The target is a 3-hydroxyacyl-CoA dehydrogenase from Actinoplanes, or possibly one domain of it. The site is a set of beta strands with a helix alongside.

Target sequence: MGASGDAKLAVKRFVRMCVEVLNGYRPAAHLRRLTLPAEAAEVVAEGLAGARRVAEMRRSRRGGDRRLQRAAPVAVLKVHLCEPRTGAVEVAVALVTGERTWAMALRLELHKDAWCATTLRLI

The binder is a 94-residue minibinder that starts from this sequence: MKVNLLGLPWEIEKSGNTYFIKLPLDDTFPELAGLIALAFAYYKQYFPLEENDVKNVIVETPKRTWRLKVEKKDGKIYVENEEGEVIIFEELKF

Predicted complex (target, then binder):
């Protein structure tokens, strides 16, 4: 038996929002809605840094070659998760943008009746 | 061998069931374990891992050397460090 169904749904929701932020479709500040308040500033900052990194990667594909087409949006390749203890889940995500792959690490914790992100890191 | 995987430059050498990996980052054990699990799950041409395989994985980072054991069992990837901590990764269909 793996991670709880509620934990899996929370992971899907948060990862989906992260990808929207990375693609520039959603402000990074919205990550706060799904994040433990004490950790929200750092999570939002990481989302912002990630969105900038993705934008830079898309501009730098061939060193300023104007013939470059806009790279494909960030997409999820694979999500791995574990629930090392009740109420905590660690998640590793493989992402792709064009031909480039990325890794993303995150942690969610259950607080009262809500799963909240506590850590987000783009590797 | 040198290859870019998951946004990072990996230096990989293999000897039997042992992988020697150099990575230019320092992470916590769960973060590193997740990265290693993703590599074995997605990049099978570099990291073949069949059900019930056990691999020794030595990861050199700027601050330390990690000695890990990686096993696939019941479709899940187990990553164990030298302290005996085990993290078990399952795939979430997204």
């Amino acid at each position: 038996m793996g991670a709880s169904g509620d934990a899996k749904l929370a992971v899907k929701r948060f990862v989906r929002m992260c990808v929207e932020v990375l693609n520039g479709y959603r402000p990074a500040a919205h990550l706060r809605r799904l994040t433990l308040p004490a950790e929200a500033a750092e999570v939002v900052a990481e989302g912002l840094a990630g969105a900038r990194r993705v934008a830079e990667m898309r501009r730098s594909r061939r060193g300023g070659d104007r013939r470059l087409q806009r790279a494909a949006p960030v997409a999820v390749l694979k999500v791995h998760l574990c629930e090392p203890r009740t109420g905590a889940v660690e998640v590793a995500v493989a992402l792709v943008t064009g031909e480039r792959t990325w890794a993303m690490a995150l942690r969610l914790e259950l607080h009262k009746d809500a799963w909240c992100a506590t850590t987000l890191r783009l590797i | 061998m040198k290859v870019n995987l998951l946004g990072l430059p990996w230096e990989i050498e293999k000897s039997g069931n042992t992988y020697f990996i150099k990575l230019p980052l320092d992470d916590t054990f769960p973060e590193l374990a997740g990265l290693i699990a993703l590599a074995f799950a997605y990049y099978k041409q570099y990291f073949p891992l069949e059900e019930n395989d056990v691999k020794n994985v030595i990861v050199e980072t700027p601050k330390r050397t990690w000695r890990l054991k990686v096993e696939k069992k019941d479709g899940k990837i187990y990553v164990e460090n030298e302290e005996g901590e085990v993290i078990i990764f399952e795939e979430l269909k997204f």

All structures and outcomes here are computed predictions, and measured binding might differ. Each mutant is compared with the template, the best design so far, and a mutation carries forward only if it improves on that template.

Changing the binder's leucine 92 to methionine leaves predicted binding about the same. Both side chains reach from a loop near the binder's C-terminus to the target's helix (Lys8, Val11, Lys12) and neighboring strand (Val79, Leu81), and the backbone hydrogen bond to Val79 survives. Binder Lys93 loses its backbone hydrogen bond to target Lys12, at no evident cost.

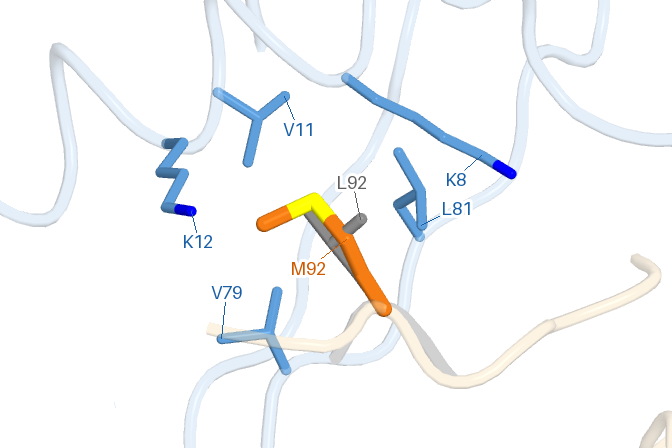
Leucine 92 to methionine, with the old side chain in gray, the new one in orange, and target Lys8, Val11, Lys12, Val79 and Leu81 in blue. Here and below, any dashes link polar atoms that lie close in one sampled model; the text goes by what most predictions agree on, which may be fewer bonds.

Isoleucine 88 to tryptophan also comes out about level in the prediction. The isoleucine, on the binder's last strand, only grazes target Leu81 and Cys82, while the tryptophan rests against target Met1. A contact with the very tip of a chain, which is often mobile, may be worth little.

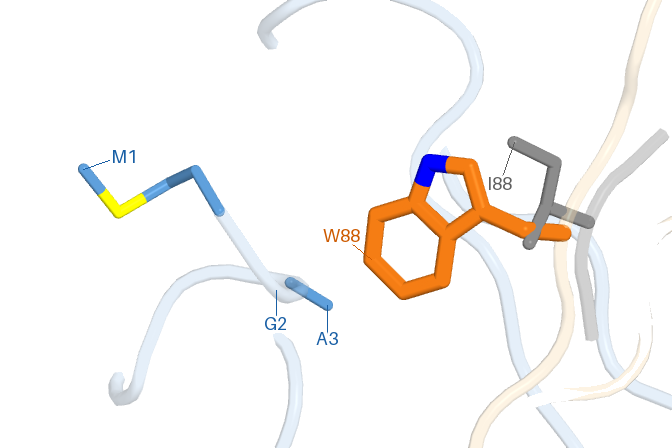
Isoleucine 88 to tryptophan, beside target Met1, Gly2 and Ala3.

With phenylalanine 94 to leucine, the mutant is predicted to bind about as well as the template. The binder's terminal phenylalanine lies against target Lys12, Val15, Arg16, Val76 and Val79. Leucine gives up Val15 and Arg16 but keeps the rest, which seems to be enough.

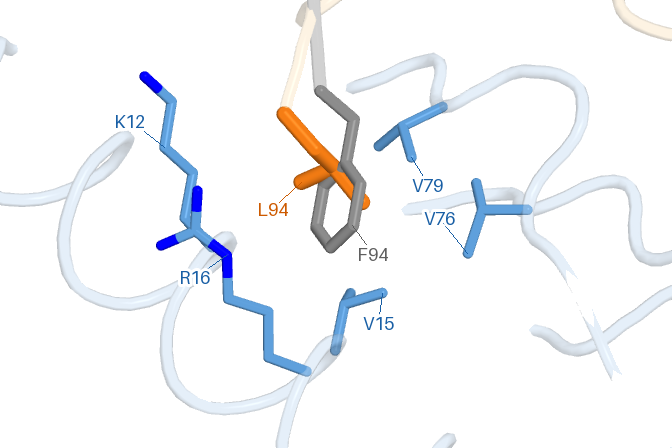
Phenylalanine 94 to leucine, among target Lys12, Val15, Arg16, Val76 and Val79.

Leucine 6 to threonine is predicted to bind worse. In the template, this loop residue packs against target Ala94 and Trp102, and its backbone hydrogen bonds to target Thr101. The mutant cannot be placed reliably, so its contacts are unknown, but a shorter, more polar side chain probably covers this hydrophobic patch less well.

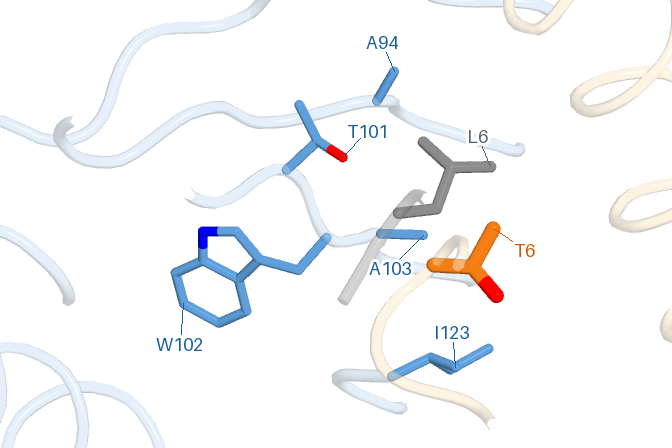
Leucine 6 to threonine, near target Ala94, Thr101 and Trp102.

Mutating the binder's glutamate 90 to tryptophan gives a far poorer predicted binder. From the last strand, the glutamate forms a salt bridge with target Lys8 and a hydrogen bond to the backbone of target Ala3. It also lies against target Leu81 and pairs with it backbone to backbone. The mutant's position is uncertain. Tryptophan could in principle keep the backbone pairing, so the lost charge or added bulk is the likelier cause.

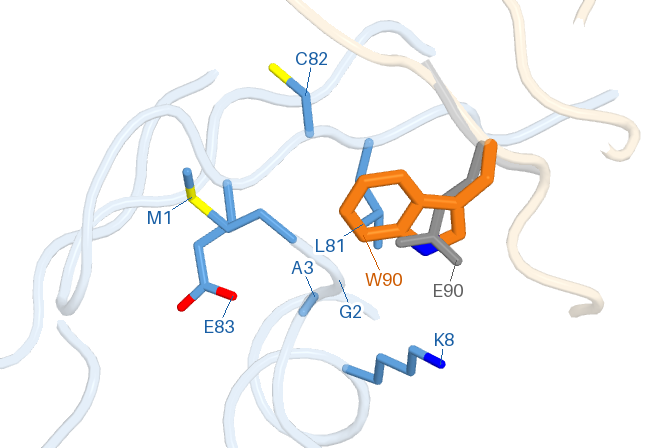
Glutamate 90 to tryptophan, with target Ala3, Lys8, Leu81 and their neighbors.

Lysine 93 to glutamate makes little difference to the modelled interface. This binder loop residue holds target Lys12 through a backbone hydrogen bond both before and after. Since the side chain is not involved, it makes sense that even a charge reversal is tolerated.

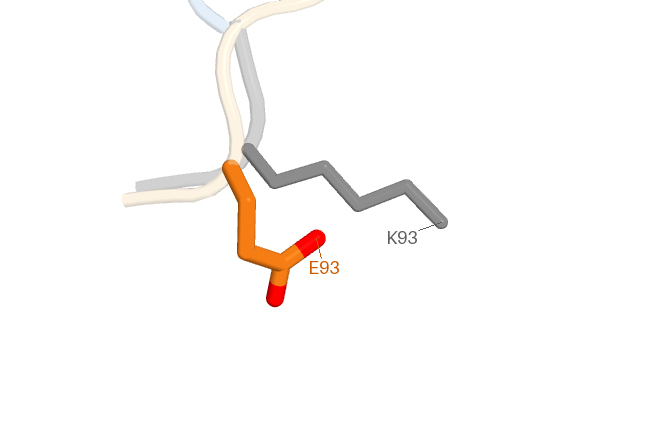
Lysine 93 to glutamate, with no target residue close enough to draw.

The prediction is likewise about even for lysine 76 to arginine. On its binder strand, the lysine just brushes target Met1, and the arginine brushes Met1 and Gly2. The charge is preserved and the contact stays marginal.

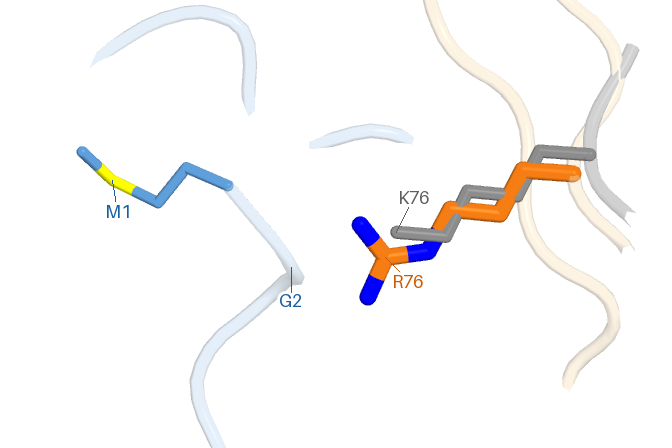
Lysine 76 to arginine, next to target Met1 and Gly2.

Leucine 5 to histidine comes out neither ahead nor behind in the prediction. Either residue, on the binder's first strand, only skims target Thr101. Elsewhere, binder Leu35 gains contact with target Ile123, while binder Leu38 and Tyr42 lose theirs with target Lys78. These shifts may cancel or simply be minor.

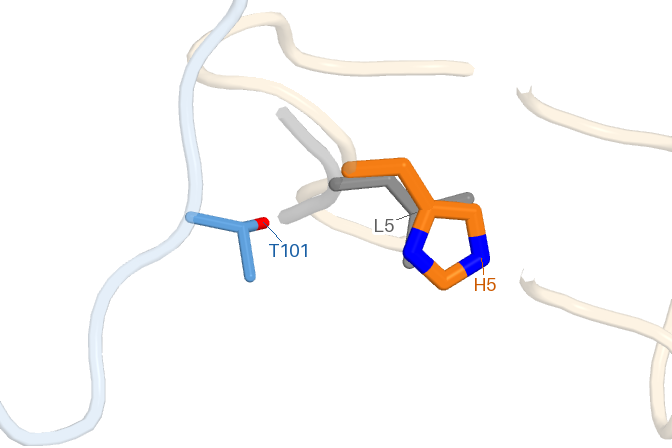
Leucine 5 to histidine, beside target Thr101.

The binder's glutamate 90 to tyrosine mutant is predicted to bind much more weakly. Tyrosine has a hydroxyl but no negative charge to replace the salt bridge with target Lys8, and no dependable arrangement of the complex emerges. Together with the tryptophan result, this suggests that the spot between target Lys8 and Ala3 suits a carboxylate far better than an aromatic ring.

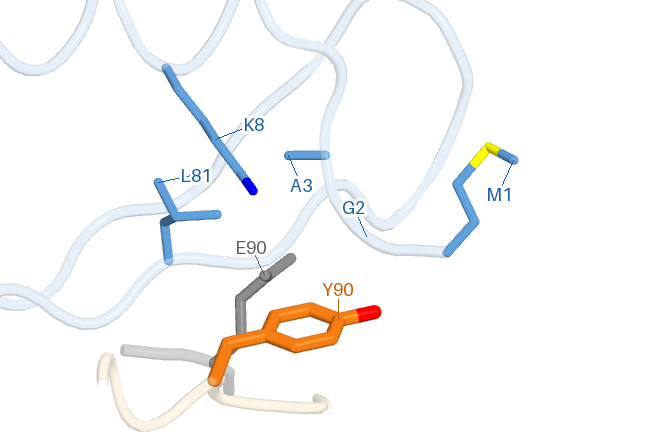
Glutamate 90 to tyrosine, laid onto the template's pose near target Ala3, Lys8 and Leu81.

One position along, glutamate 91 to tryptophan makes the modelled interface deteriorate sharply. The glutamate lies against target Lys78 and His80 and forms a salt bridge with that lysine. The mutant has no trustworthy placement to inspect, but again a charge pair has been traded for a large neutral ring, and either change could be responsible.

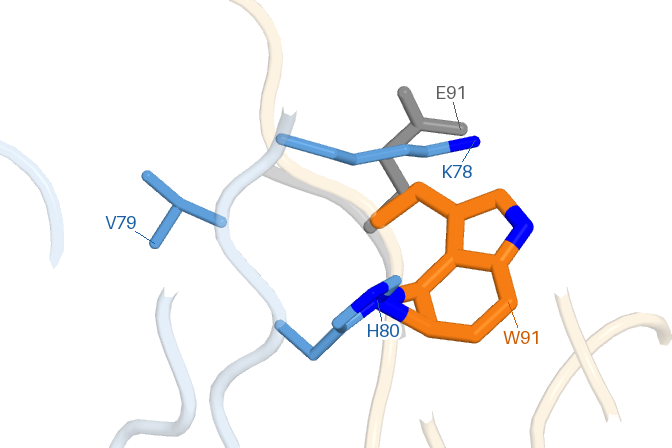
Glutamate 91 to tryptophan, by target Lys78, Val79 and His80.

Alanine 41 to leucine comes out behind in the prediction. The alanine sits on the binder's helix with its methyl group against target Lys78. Where the mutant would sit is unclear. Leucine may be too large for the gap, perhaps disturbing the same lysine that binder Glu91 pairs with.

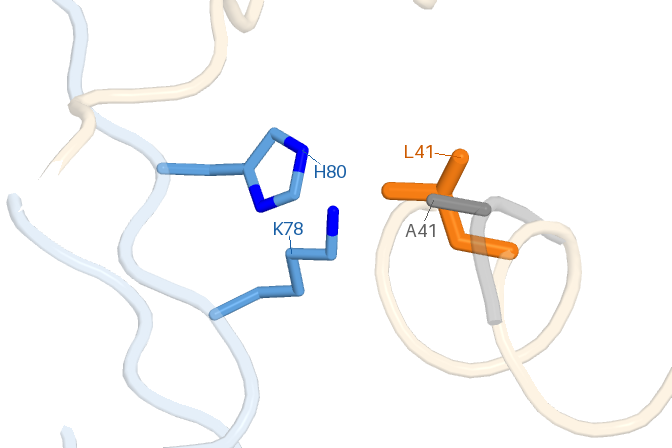
Alanine 41 to leucine, facing target Lys78 and His80.

Leucine 38 to methionine is a poorer predicted binder. Leu38 projects from the binder's helix onto the target's strands, touching Lys78, His80, Ala92, Val93 and Ala94. The prediction does not settle on a complex for the mutant. Methionine is also hydrophobic, so the difference plausibly lies in shape: its flexible, unbranched chain may fit this surface less snugly.

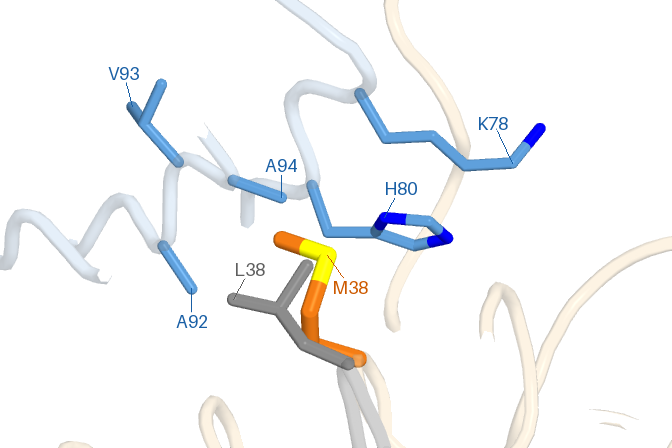
Leucine 38 to methionine, over target Lys78, His80, Ala92, Val93 and Ala94.

At the same position, leucine 38 to tryptophan is predicted to bind far worse. Again the new contacts cannot be read with confidence. The small side chains of target Ala92 and Ala94 probably leave a shallow hollow that accepts leucine, whereas an indole ring would push the binder's helix away.

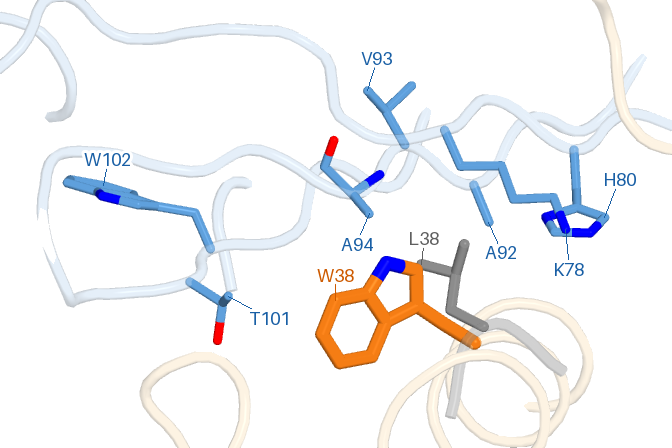
Leucine 38 to tryptophan, with target Lys78, His80, Ala92, Ala94 and Trp102 among the residues drawn.

With tyrosine 42 to leucine, the modelled interface improves greatly. The tyrosine, a helical turn from binder Leu38, contacts target Leu77 and Lys78, while the leucine in this mutant contacts only Lys78. The contacts alone do not explain the gain. Perhaps a smaller side chain that favors helices lets this one seat more comfortably. The mutant becomes the template.

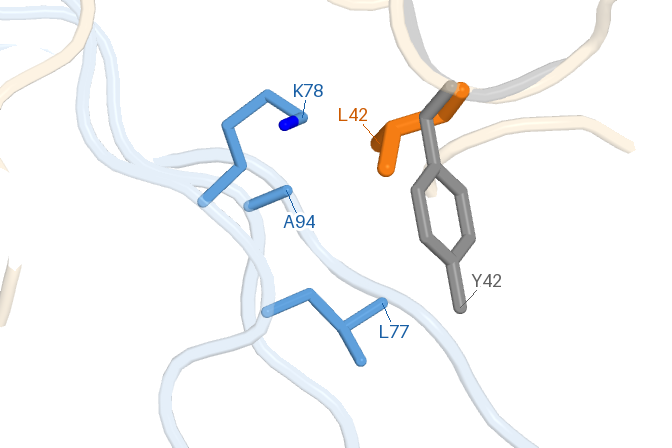
Tyrosine 42 to leucine, near target Leu77, Lys78 and Ala94.

Added to that template, isoleucine 87 to leucine is predicted to bind more tightly. On the binder's last strand, isoleucine touches target Cys82, and leucine reaches both Cys82 and Pro84. The two residues are isomers, so moving the branch farther from the backbone appears to extend the hydrophobic contact without adding bulk. Leu87 joins Leu42 in the template.

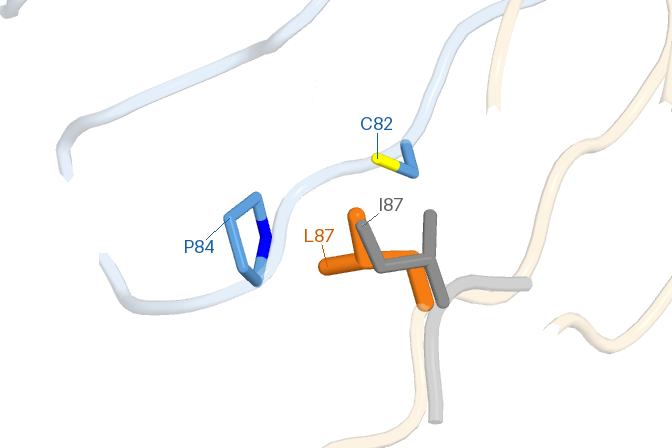
Isoleucine 87 to leucine, against target Cys82 and Pro84.

Leucine 92 to methionine, repeated on the updated template, again leaves predicted binding about where it was. Methionine keeps the contacts with target Lys8, Val11, Lys12 and Val79 and adds Leu81, which the leucine does not reach in this template. As before, binder Lys93 loses its backbone hydrogen bond to target Lys12. The leucine stays.

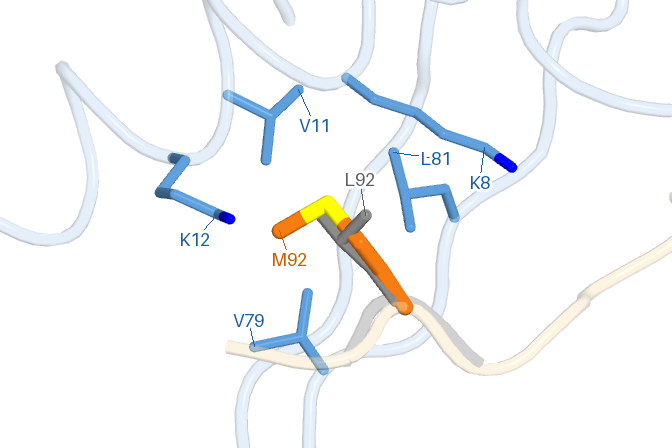
Leucine 92 to methionine, surrounded by target Lys8, Val11, Lys12, Val79 and Leu81.

Asparagine 56 to glutamate is roughly neutral in the prediction. Neither side chain on this binder strand makes lasting contact with the target, so the added charge has no obvious partner there.

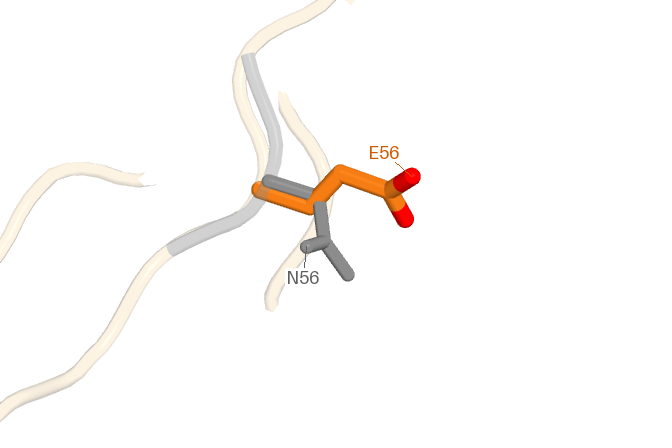
Asparagine 56 to glutamate, with no target residue within drawing range.

Leucine 92 to aspartate falls far behind in the prediction. The packing against target Lys8, Val11, Lys12 and Val79 disappears, along with the backbone bond to Val79, and the aspartate ends up glancing off target Arg53. The losses spread: binder Leu8, Leu87 and Phe89 part from target Ile123, Pro84 and Leu81, respectively. Despite its lysines, the pocket seems to be hydrophobic, lined by valines and the lysines' carbon chains, and burying a charge there would be costly.

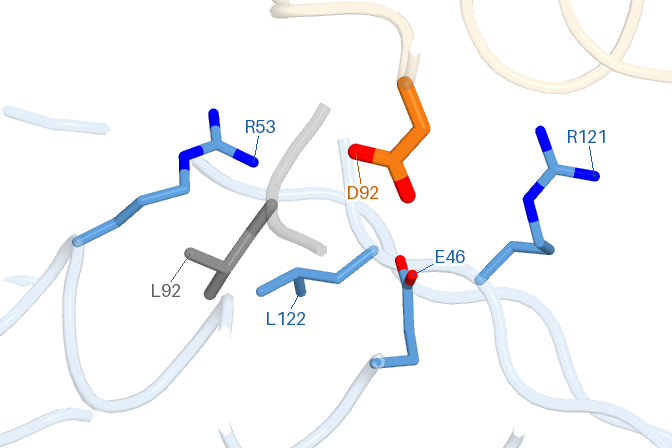
Leucine 92 to aspartate, with the template laid onto the mutant's pose near target Glu46, Arg53, Arg121 and Leu122.

Aspartate 27 to phenylalanine is a better predicted binder. This binder loop position gives up a salt bridge with target Arg121 and instead lays its ring against target Ile123. Covering a hydrophobic side chain may be worth more than that charge pair, especially as binder Glu31 still pairs with Arg121. The mutation is kept.

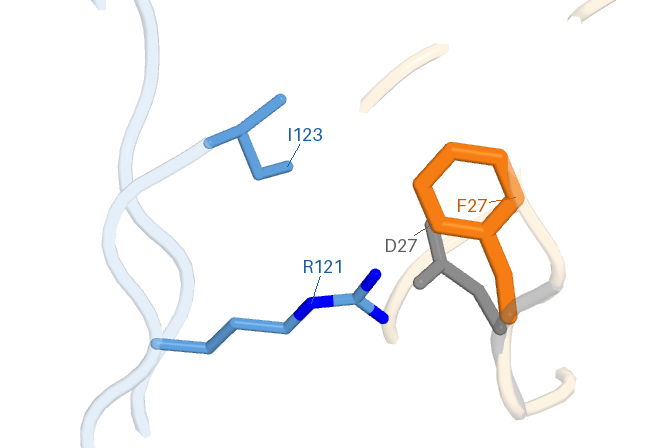
Aspartate 27 to phenylalanine, beside target Arg121 and Ile123.

The best design of the series combines tyrosine 42 to leucine, isoleucine 87 to leucine and aspartate 27 to phenylalanine. It is predicted to bind far better than the starting design, and its interface is modelled with confidence.

Its sequence is: MKVNLLGLPWEIEKSGNTYFIKLPLDFTFPELAGLIALAFALYKQYFPLEENDVKNVIVETPKRTWRLKVEKKDGKIYVENEEGEVLIFEELKF

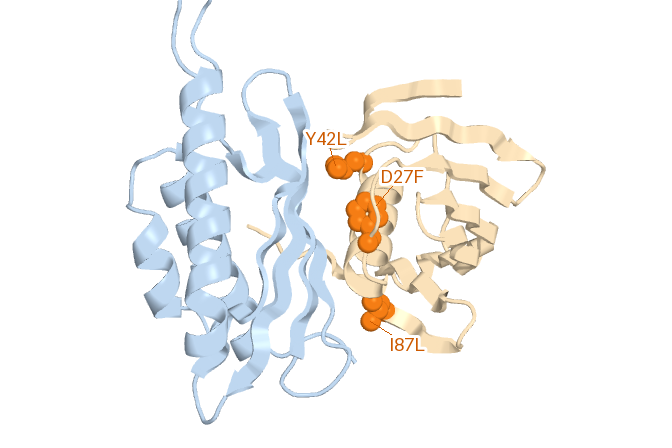
The whole final complex, with the target in pale blue, the binder in pale orange, and the binder's Phe27, Leu42 and Leu87 side chains as orange spheres.

Against this target, the predictions favor a binder whose last strand and tail pair with the backbone of target Val79 and Leu81. Along that stretch, they favor glutamates at binder positions 90 and 91, facing target Lys8 and Lys78, and a hydrophobic residue at binder position 92, either leucine or methionine. Leucine is preferred to isoleucine at binder position 87, and either phenylalanine or leucine serves at 94.

On the binder's helix, compact nonpolar side chains do best: leucine at 38, alanine at 41 and leucine at 42. In its loops, the predictions favor leucine over threonine at 6, and phenylalanine at 27 to cover target Ile123. Binder positions 5, 56, 76, 88 and 93, whose side chains are peripheral to the interface, tolerate the mutations tried. The predictions argue against aromatic rings in place of the binder's Glu90 or Glu91, longer or bulkier side chains at its three helix positions, and a negative charge at its position 92.